Interviewer: The target is a STAS-like domain-containing protein from Stenotrophomonas: MGIQMTSPTSSDVFVVHDICPNTTTRPNGLVARRLLRSALRQPNAVTVDLQGVVLTPSFADEFLGVLLVELGEPAFRQAVKIVNVQGASRTLLQQVLARRAAHPFADVAAHNNLHAR

The starting antibody Fv is: VH: DVQLQESGPSLVKPSQTLSLTCSVTGDSVTRDYWSWIRKFPGNRLEYMGYVDPRGKTNYNPSLKSRISITRDTSKNQYYLDLNSVTTEDTATYYCANLDYDYWGQGTLVTVSA VL: DIVLTQSPATLSVTPGNSVSLSCRASQSEFRVVHWYQQKSHESPRLLIKYTKKRESGIPSRFSGSGSGTDFTLSINSVETEDFGMYFCQQIDPYLETFGGGTKLEIK

Here is the predicted structure of the unmutated complex.
Amino acid sequence: MGIQMTSPTSSDVFVVHDICPNTTTRPNGLVARRLLRSALRQPNAVTVDLQGVVLTPSFADEFLGVLLVELGEPAFRQAVKIVNVQGASRTLLQQVLARRAAHPFADVAAHNNLHAR
Amino acid sequence: DVQLQESGPSLVKPSQTLSLTCSVTGDSVTRDYWSWIRKFPGNRLEYMGYVDPRGKTNYNPSLKSRISITRDTSKNQYYLDLNSVTTEDTATYYCANLDYDYWGQGTLVTVSA
Amino acid sequence: DIVLTQSPATLSVTPGNSVSLSCRASQSEFRVVHWYQQKSHESPRLLIKYTKKRESGIPSRFSGSGSGTDFTLSINSVETEDFGMYFCQQIDPYLETFGGGTKLEIK
Repeated sequence: MGIQMTSPTSSDVFVVHDICPNTTTRPNGLVARRLLRSALRQPNAVTVDLQGVVLTPSFADEFLGVLLVELGEPAFRQAVKIVNVQGASRTLLQQVLARRAAHPFADVAAHNNLHAR
Repeated sequence: DVQLQESGPSLVKPSQTLSLTCSVTGDSVTRDYWSWIRKFPGNRLEYMGYVDPRGKTNYNPSLKSRISITRDTSKNQYYLDLNSVTTEDTATYYCANLDYDYWGQGTLVTVSA
Repeated sequence: DIVLTQSPATLSVTPGNSVSLSCRASQSEFRVVHWYQQKSHESPRLLIKYTKKRESGIPSRFSGSGSGTDFTLSINSVETEDFGMYFCQQIDPYLETFGGGTKLEIK
């Protein structure tokens, strides 16, 4: 199942650009995941708006890849709708989510001792 | 509905370890980020640390050498251990989820000889 | 590290009047704060997430605003049940930070 790529029309929108202006590092991905998880506290779907956001693999994995693992893939797909993904970020995000769905506990960053990017 | 309750001693001697338990009902200790917060006399709040759904921890750097947060999934509890306490660790200790929309009632711990 | 400065430390108000509580962040890569109320002998209560989003069950007289590093909690027509401590909080990848608080008390 792919990421839903529609324009948001609901009041429960997580506008990444307004909340996290630096979307390149794993530590910032962790903070963004915590904020999105807080928005999901109530059992509502949340639309994640990536307008104007450039993703890196590290940020995308820590923000959404790890969230998929924490919620489980079925619950993630029911609760999280992602819109306004531009260009190469679409493919990158699809690959990040597919990798976590297949290999939820793979430790990519820790083994390489890579820090924020 | 999620409920949290702290338990543990109300008096601890200097140099000993302060050990507290948070009992969680209404959610699994593995499905959220679970934290410890303390409030000093004078009403200052201090974040102490959390344990995440994968069992990984994050600690306030000022406490990192003395703090341990663990959990027991079979009992649905998580724990605070704070080593080498002094009278300056006297505070009301709260368990809470990391987004702070669920709090325990708090427990006052006095560190005194 | 983020330092959250709340002002004033104490705010005296006659019920029925409106107040504004200030929270200033020293620096942050994230542009939102959360607001909490703590009444005497109670645990803190979450009022507002994401600077502006009122939590379920919170009266409409509470509102949040702000941008950059300056944030405000407004209480229109203060009621006697509103007296107590108010804290702001900002998430940071290295250290969670609460402000020092504002005590709202009867004038």

Designer: All structures and outcomes here come from computer predictions, not measurements.

Interviewer: Numbering each chain sequentially, what about light I91R? This CDR-L3 isoleucine packs against the target's Val31 and Leu35.

Designer: It is expected to hurt badly. No reliable binding pose emerges, probably because a charged side chain suits this hydrophobic patch poorly.

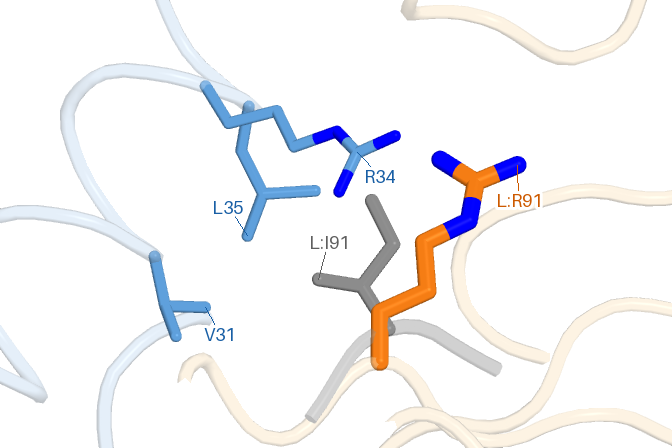
Light I91R beside target Val31, Arg34 and Leu35, with the old side chain gray, the new one orange and target residues blue. The close-ups each come from a single predicted structure, whose polar contacts are dashed; only those that persist from model to model count as bonds in the text.

Interviewer: In CDR-H2, heavy Arg54 sits near a like charge, target Arg33. What does R54F do?

Designer: Predicted binding is essentially unchanged. Phenylalanine rests against target Val69, Glu70 and Phe105, but the added contact brings no evident benefit, so arginine stays.

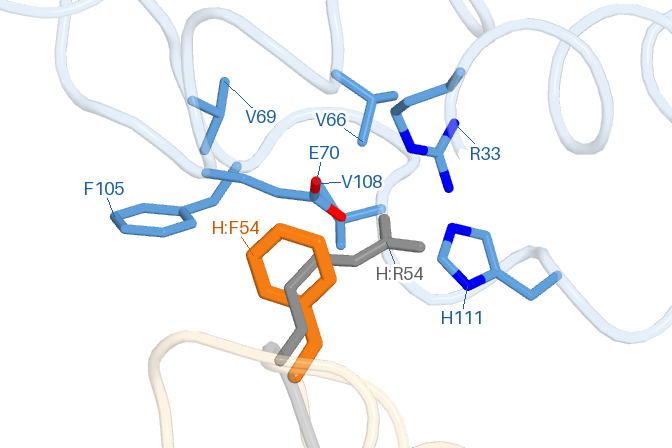
Heavy R54F with target residues including Arg33, Val69, Glu70 and Phe105.

Interviewer: And heavy Y33V? This CDR-H1 tyrosine hydrogen-bonds to target Arg33 and Glu70 and lies against Arg37 and Glu70.

Designer: That variant is expected to be a far weaker binder. Its placement becomes uncertain, plausibly because valine lacks both the ring's reach and its hydroxyl.

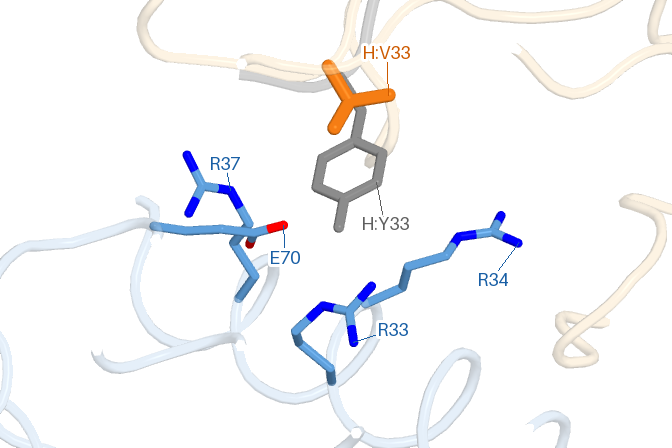
Heavy Y33V, overlaid on the earlier pose, with target Arg33, Arg34, Arg37 and Glu70.

Interviewer: Light F30T replaces a CDR-L1 ring that contacts target Cys20, Asn28 and Val31.

Designer: It underperforms in silico. The antibody shifts and threonine only grazes target Pro21, suggesting that this surface needs a larger nonpolar group.

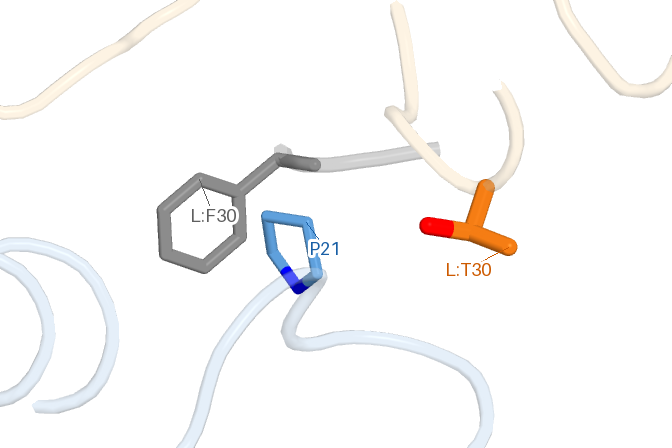
Light F30T near target Pro21, with the old binder overlaid on the new pose.

Interviewer: Heavy Tyr50, in CDR-H2, only brushes target Leu30 and Arg34. How does Y50I fare?

Designer: It is predicted to impair binding, and the model settles on no dependable pose. Such faint contacts don't explain that; the ring may support neighboring loops.

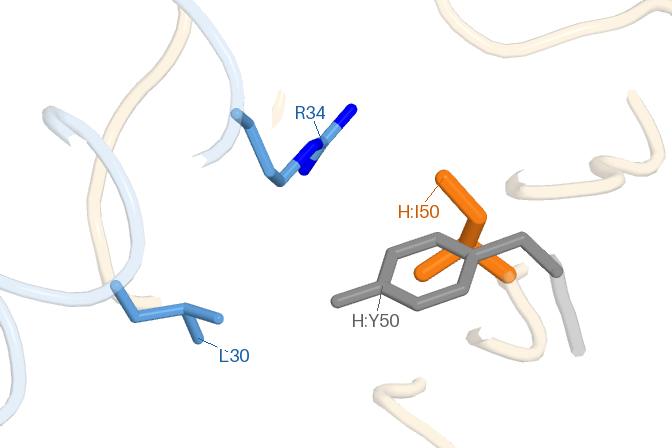
Heavy Y50I with target Leu30 and Arg34.

Interviewer: What about heavy D32L, where the CDR-H1 aspartate forms salt bridges with target Arg37 and Arg41?

Designer: That is expected to hurt. The pose becomes unreliable, perhaps because leucine offers those arginines no polar partner.

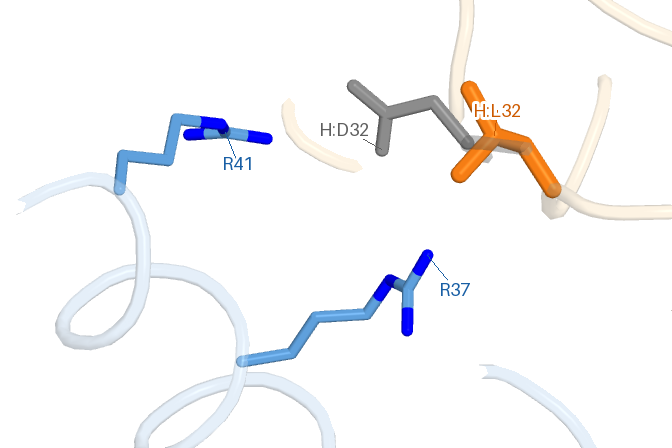
Heavy D32L with target Arg37 and Arg41.

Interviewer: Heavy Y100R changes a CDR-H3 residue with no consistent target contact.

Designer: It outperforms by a wide margin in silico and becomes the working design. The arginine makes no lasting contact either, so the effect is probably indirect, through loop rearrangement. Heavy Asp99 gains salt bridges to target Arg34 and Arg37, and light Val32 reaches target Leu35. Meanwhile, heavy Asp32 loses its bridge to Arg41, and heavy Leu98 and Asp99 stop packing against Arg34 and Ser38, respectively.

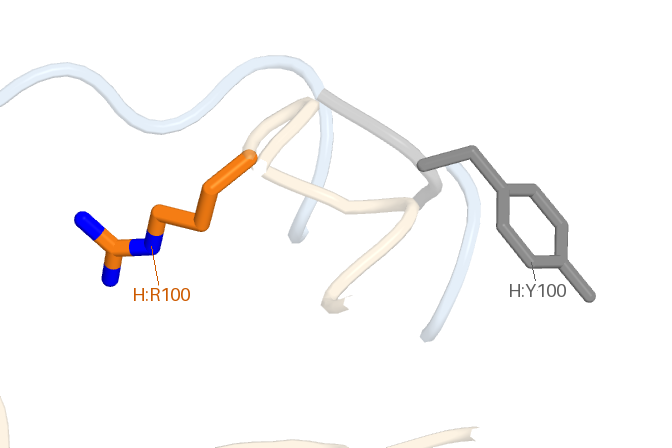
Heavy Y100R, with the old binder overlaid on the new pose and no target residue close enough to draw.

Interviewer: Light Lys49, in the framework, hydrogen-bonds to the backbone of target Ser38 and sits near positively charged Arg41. What about K49E?

Designer: The variant is expected to be a weaker binder. Glutamate forms a salt bridge with Arg41 and still bonds to Ser38, but the backbone bond disappears, and heavy Asp99 trades its Ser38 hydrogen bond for one with Arg41. Those displaced bonds may matter more than matching charges.

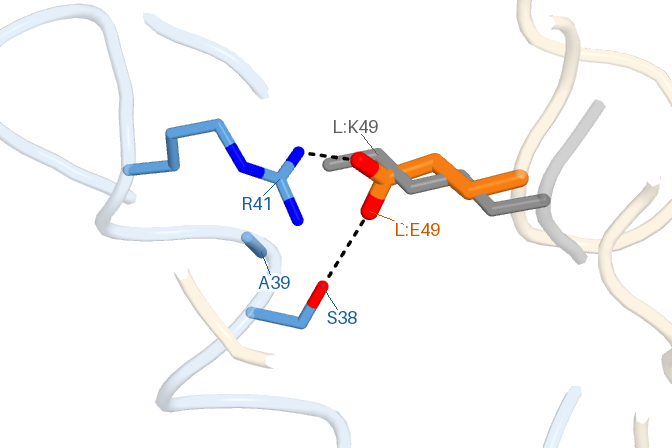
Light K49E with target Ser38, Ala39 and Arg41.

Interviewer: Light E29D shortens a CDR-L1 side chain that hydrogen-bonds to target Asn28.

Designer: It is predicted to improve binding and joins Y100R in the working design. Aspartate merely skims target Pro21, but light Phe30 now packs there and light Tyr50 meets target Ile19. Heavy Arg54 also leaves target Arg33, while heavy Asp99 loses its bond to Ser38. The shorter side chain may let the light chain nestle closer.

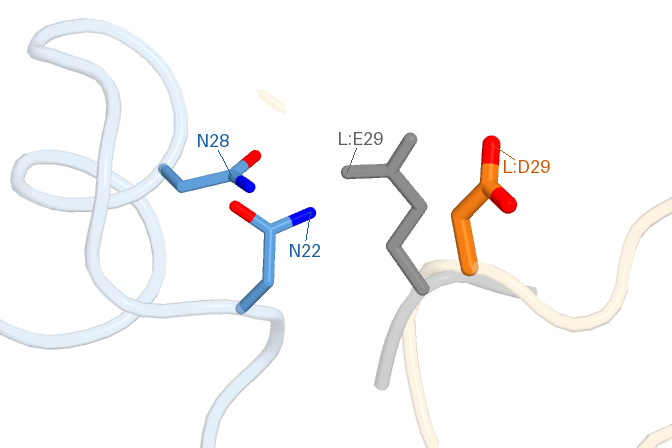
Light E29D with target Asn22 and Asn28.

Interviewer: Nearby, light Arg31 hydrogen-bonds to the backbone of target His17 and Cys20 and leans on Cys20. What does R31A do?

Designer: It is expected to hurt. Alanine touches target Pro21, while light Phe30 loses that contact. The missing backbone bonds are the likely cost.

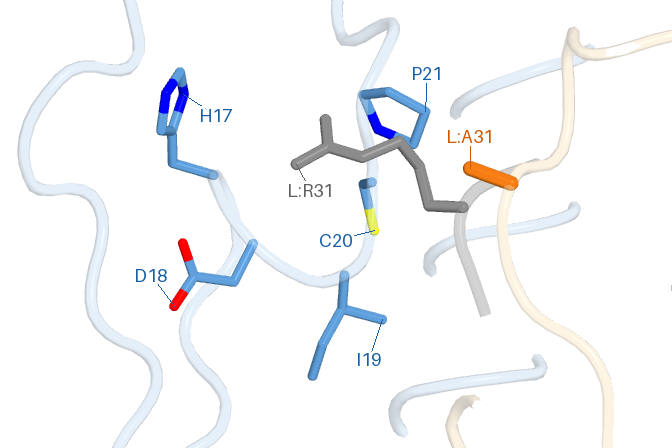
Light R31A with target His17 through Pro21.

Interviewer: Could light R31N take over those backbone bonds?

Designer: It underperforms the working design in silico. Asparagine is polar but apparently too short, only grazing target Ile19 and Pro21. Light Phe30 moves from Pro21 to Asn28, and light Tyr50 loses Ile19.

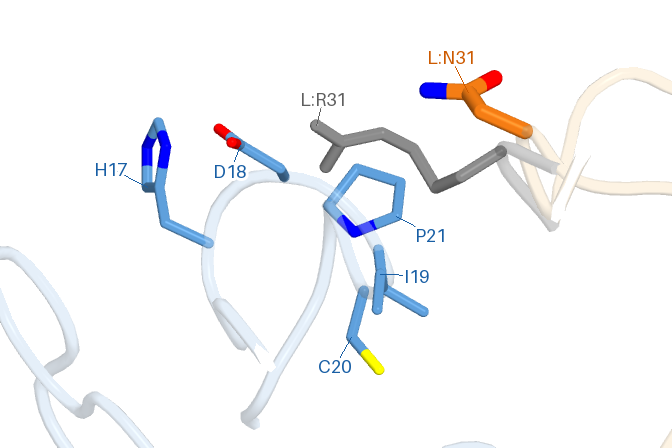
Light R31N with target His17 through Pro21.

Interviewer: And light R31Y, putting a ring in that arginine's place?

Designer: This too is predicted to impair binding. Tyrosine packs against target Pro21 in place of light Phe30, without restoring the backbone bonds. Arginine seems to supply both reach and suitably placed hydrogen-bond donors.

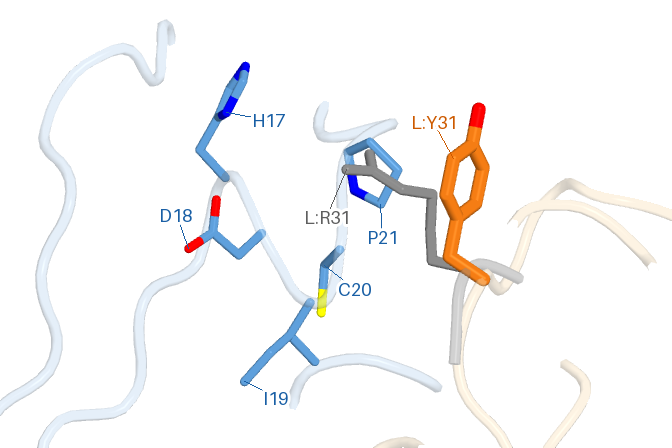
Light R31Y with target His17 through Pro21.

Interviewer: Heavy Asp99, in CDR-H3, pairs with target Arg34 and Arg37 and packs against the latter. What happens with D99Q?

Designer: It performs about equally in silico and isn't kept. Glutamine lies against Arg37 and Ser38, heavy Tyr50 gains contact with Arg34, and heavy Arg31 loses its backbone bond to Arg37. Heavy Arg54 also moves away from target Arg100. The salt bridges appear replaceable, so they may not explain Y100R's gain.

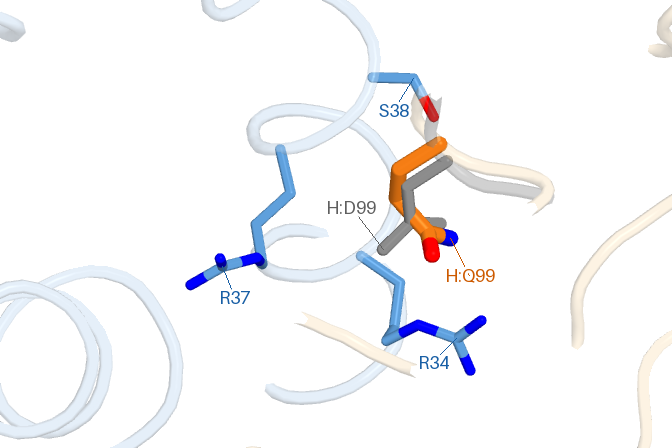
Heavy D99Q with target Arg34, Arg37 and Ser38.

Interviewer: Light D92S alters a CDR-L3 residue in only faint contact with target Val31.

Designer: It is expected to make little difference, so aspartate remains. Serine is just as peripheral. Light Arg31 gains packing against target Ile19 while light Phe30 loses Pro21 and Val31, changes that may offset each other.

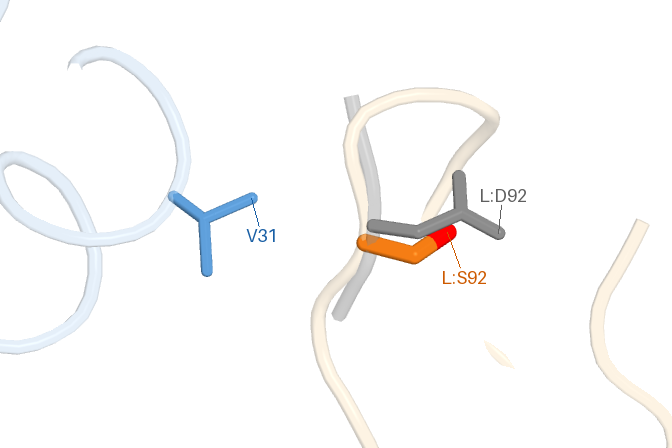
Light D92S with target Val31.

Interviewer: Heavy Asp32 now has a salt bridge to target Arg37. How about D32T?

Designer: Predicted binding holds about level, and the working design stands. Threonine hydrogen-bonds to Arg37. Alongside the leucine result, albeit from an earlier background, this suggests that polarity matters more than charge here.

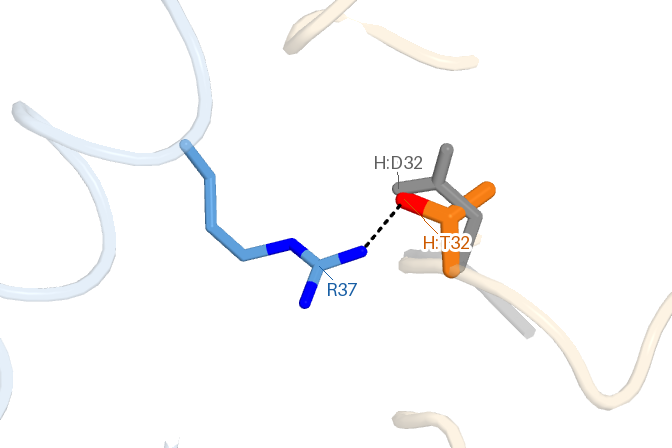
Heavy D32T with target Arg37.

Interviewer: Which design comes out best overall?

Designer: The one carrying heavy Y100R and light E29D, which has a confidently modelled interface and is expected to be a far stronger binder than the start: VH: DVQLQESGPSLVKPSQTLSLTCSVTGDSVTRDYWSWIRKFPGNRLEYMGYVDPRGKTNYNPSLKSRISITRDTSKNQYYLDLNSVTTEDTATYYCANLDRDYWGQGTLVTVSA VL: DIVLTQSPATLSVTPGNSVSLSCRASQSDFRVVHWYQQKSHESPRLLIKYTKKRESGIPSRFSGSGSGTDFTLSINSVETEDFGMYFCQQIDPYLETFGGGTKLEIK

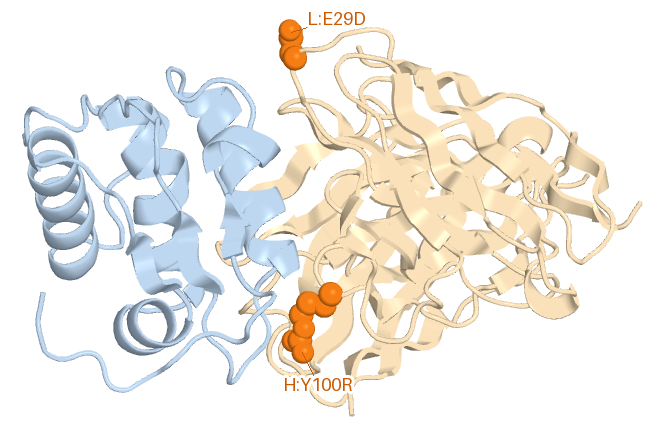
The final complex, with the target pale blue, the binder pale orange and the substituted side chains as orange spheres.

Interviewer: What does this target want from a binder?

Designer: The predictions favor nonpolar packing against the target helix bearing Val31 and Leu35, notably from light Ile91, with a large ring at light 30. That helix's arginines suit polar partners: heavy Tyr33 spanning Arg33, Arg37 and nearby Glu70, aspartate or threonine at heavy 32, and aspartate or glutamine at heavy 99. Target backbone bonds favor keeping light Arg31 and Lys49. Heavy Arg100 and light Asp29 are preferred, apparently for positioning their neighbors.

The predictions argue against charge at light 91, leucine at heavy 32, and shrinking the rings at heavy 33, heavy 50 or light 30. They also caution against assuming that an extra salt bridge or nonpolar contact helps by itself.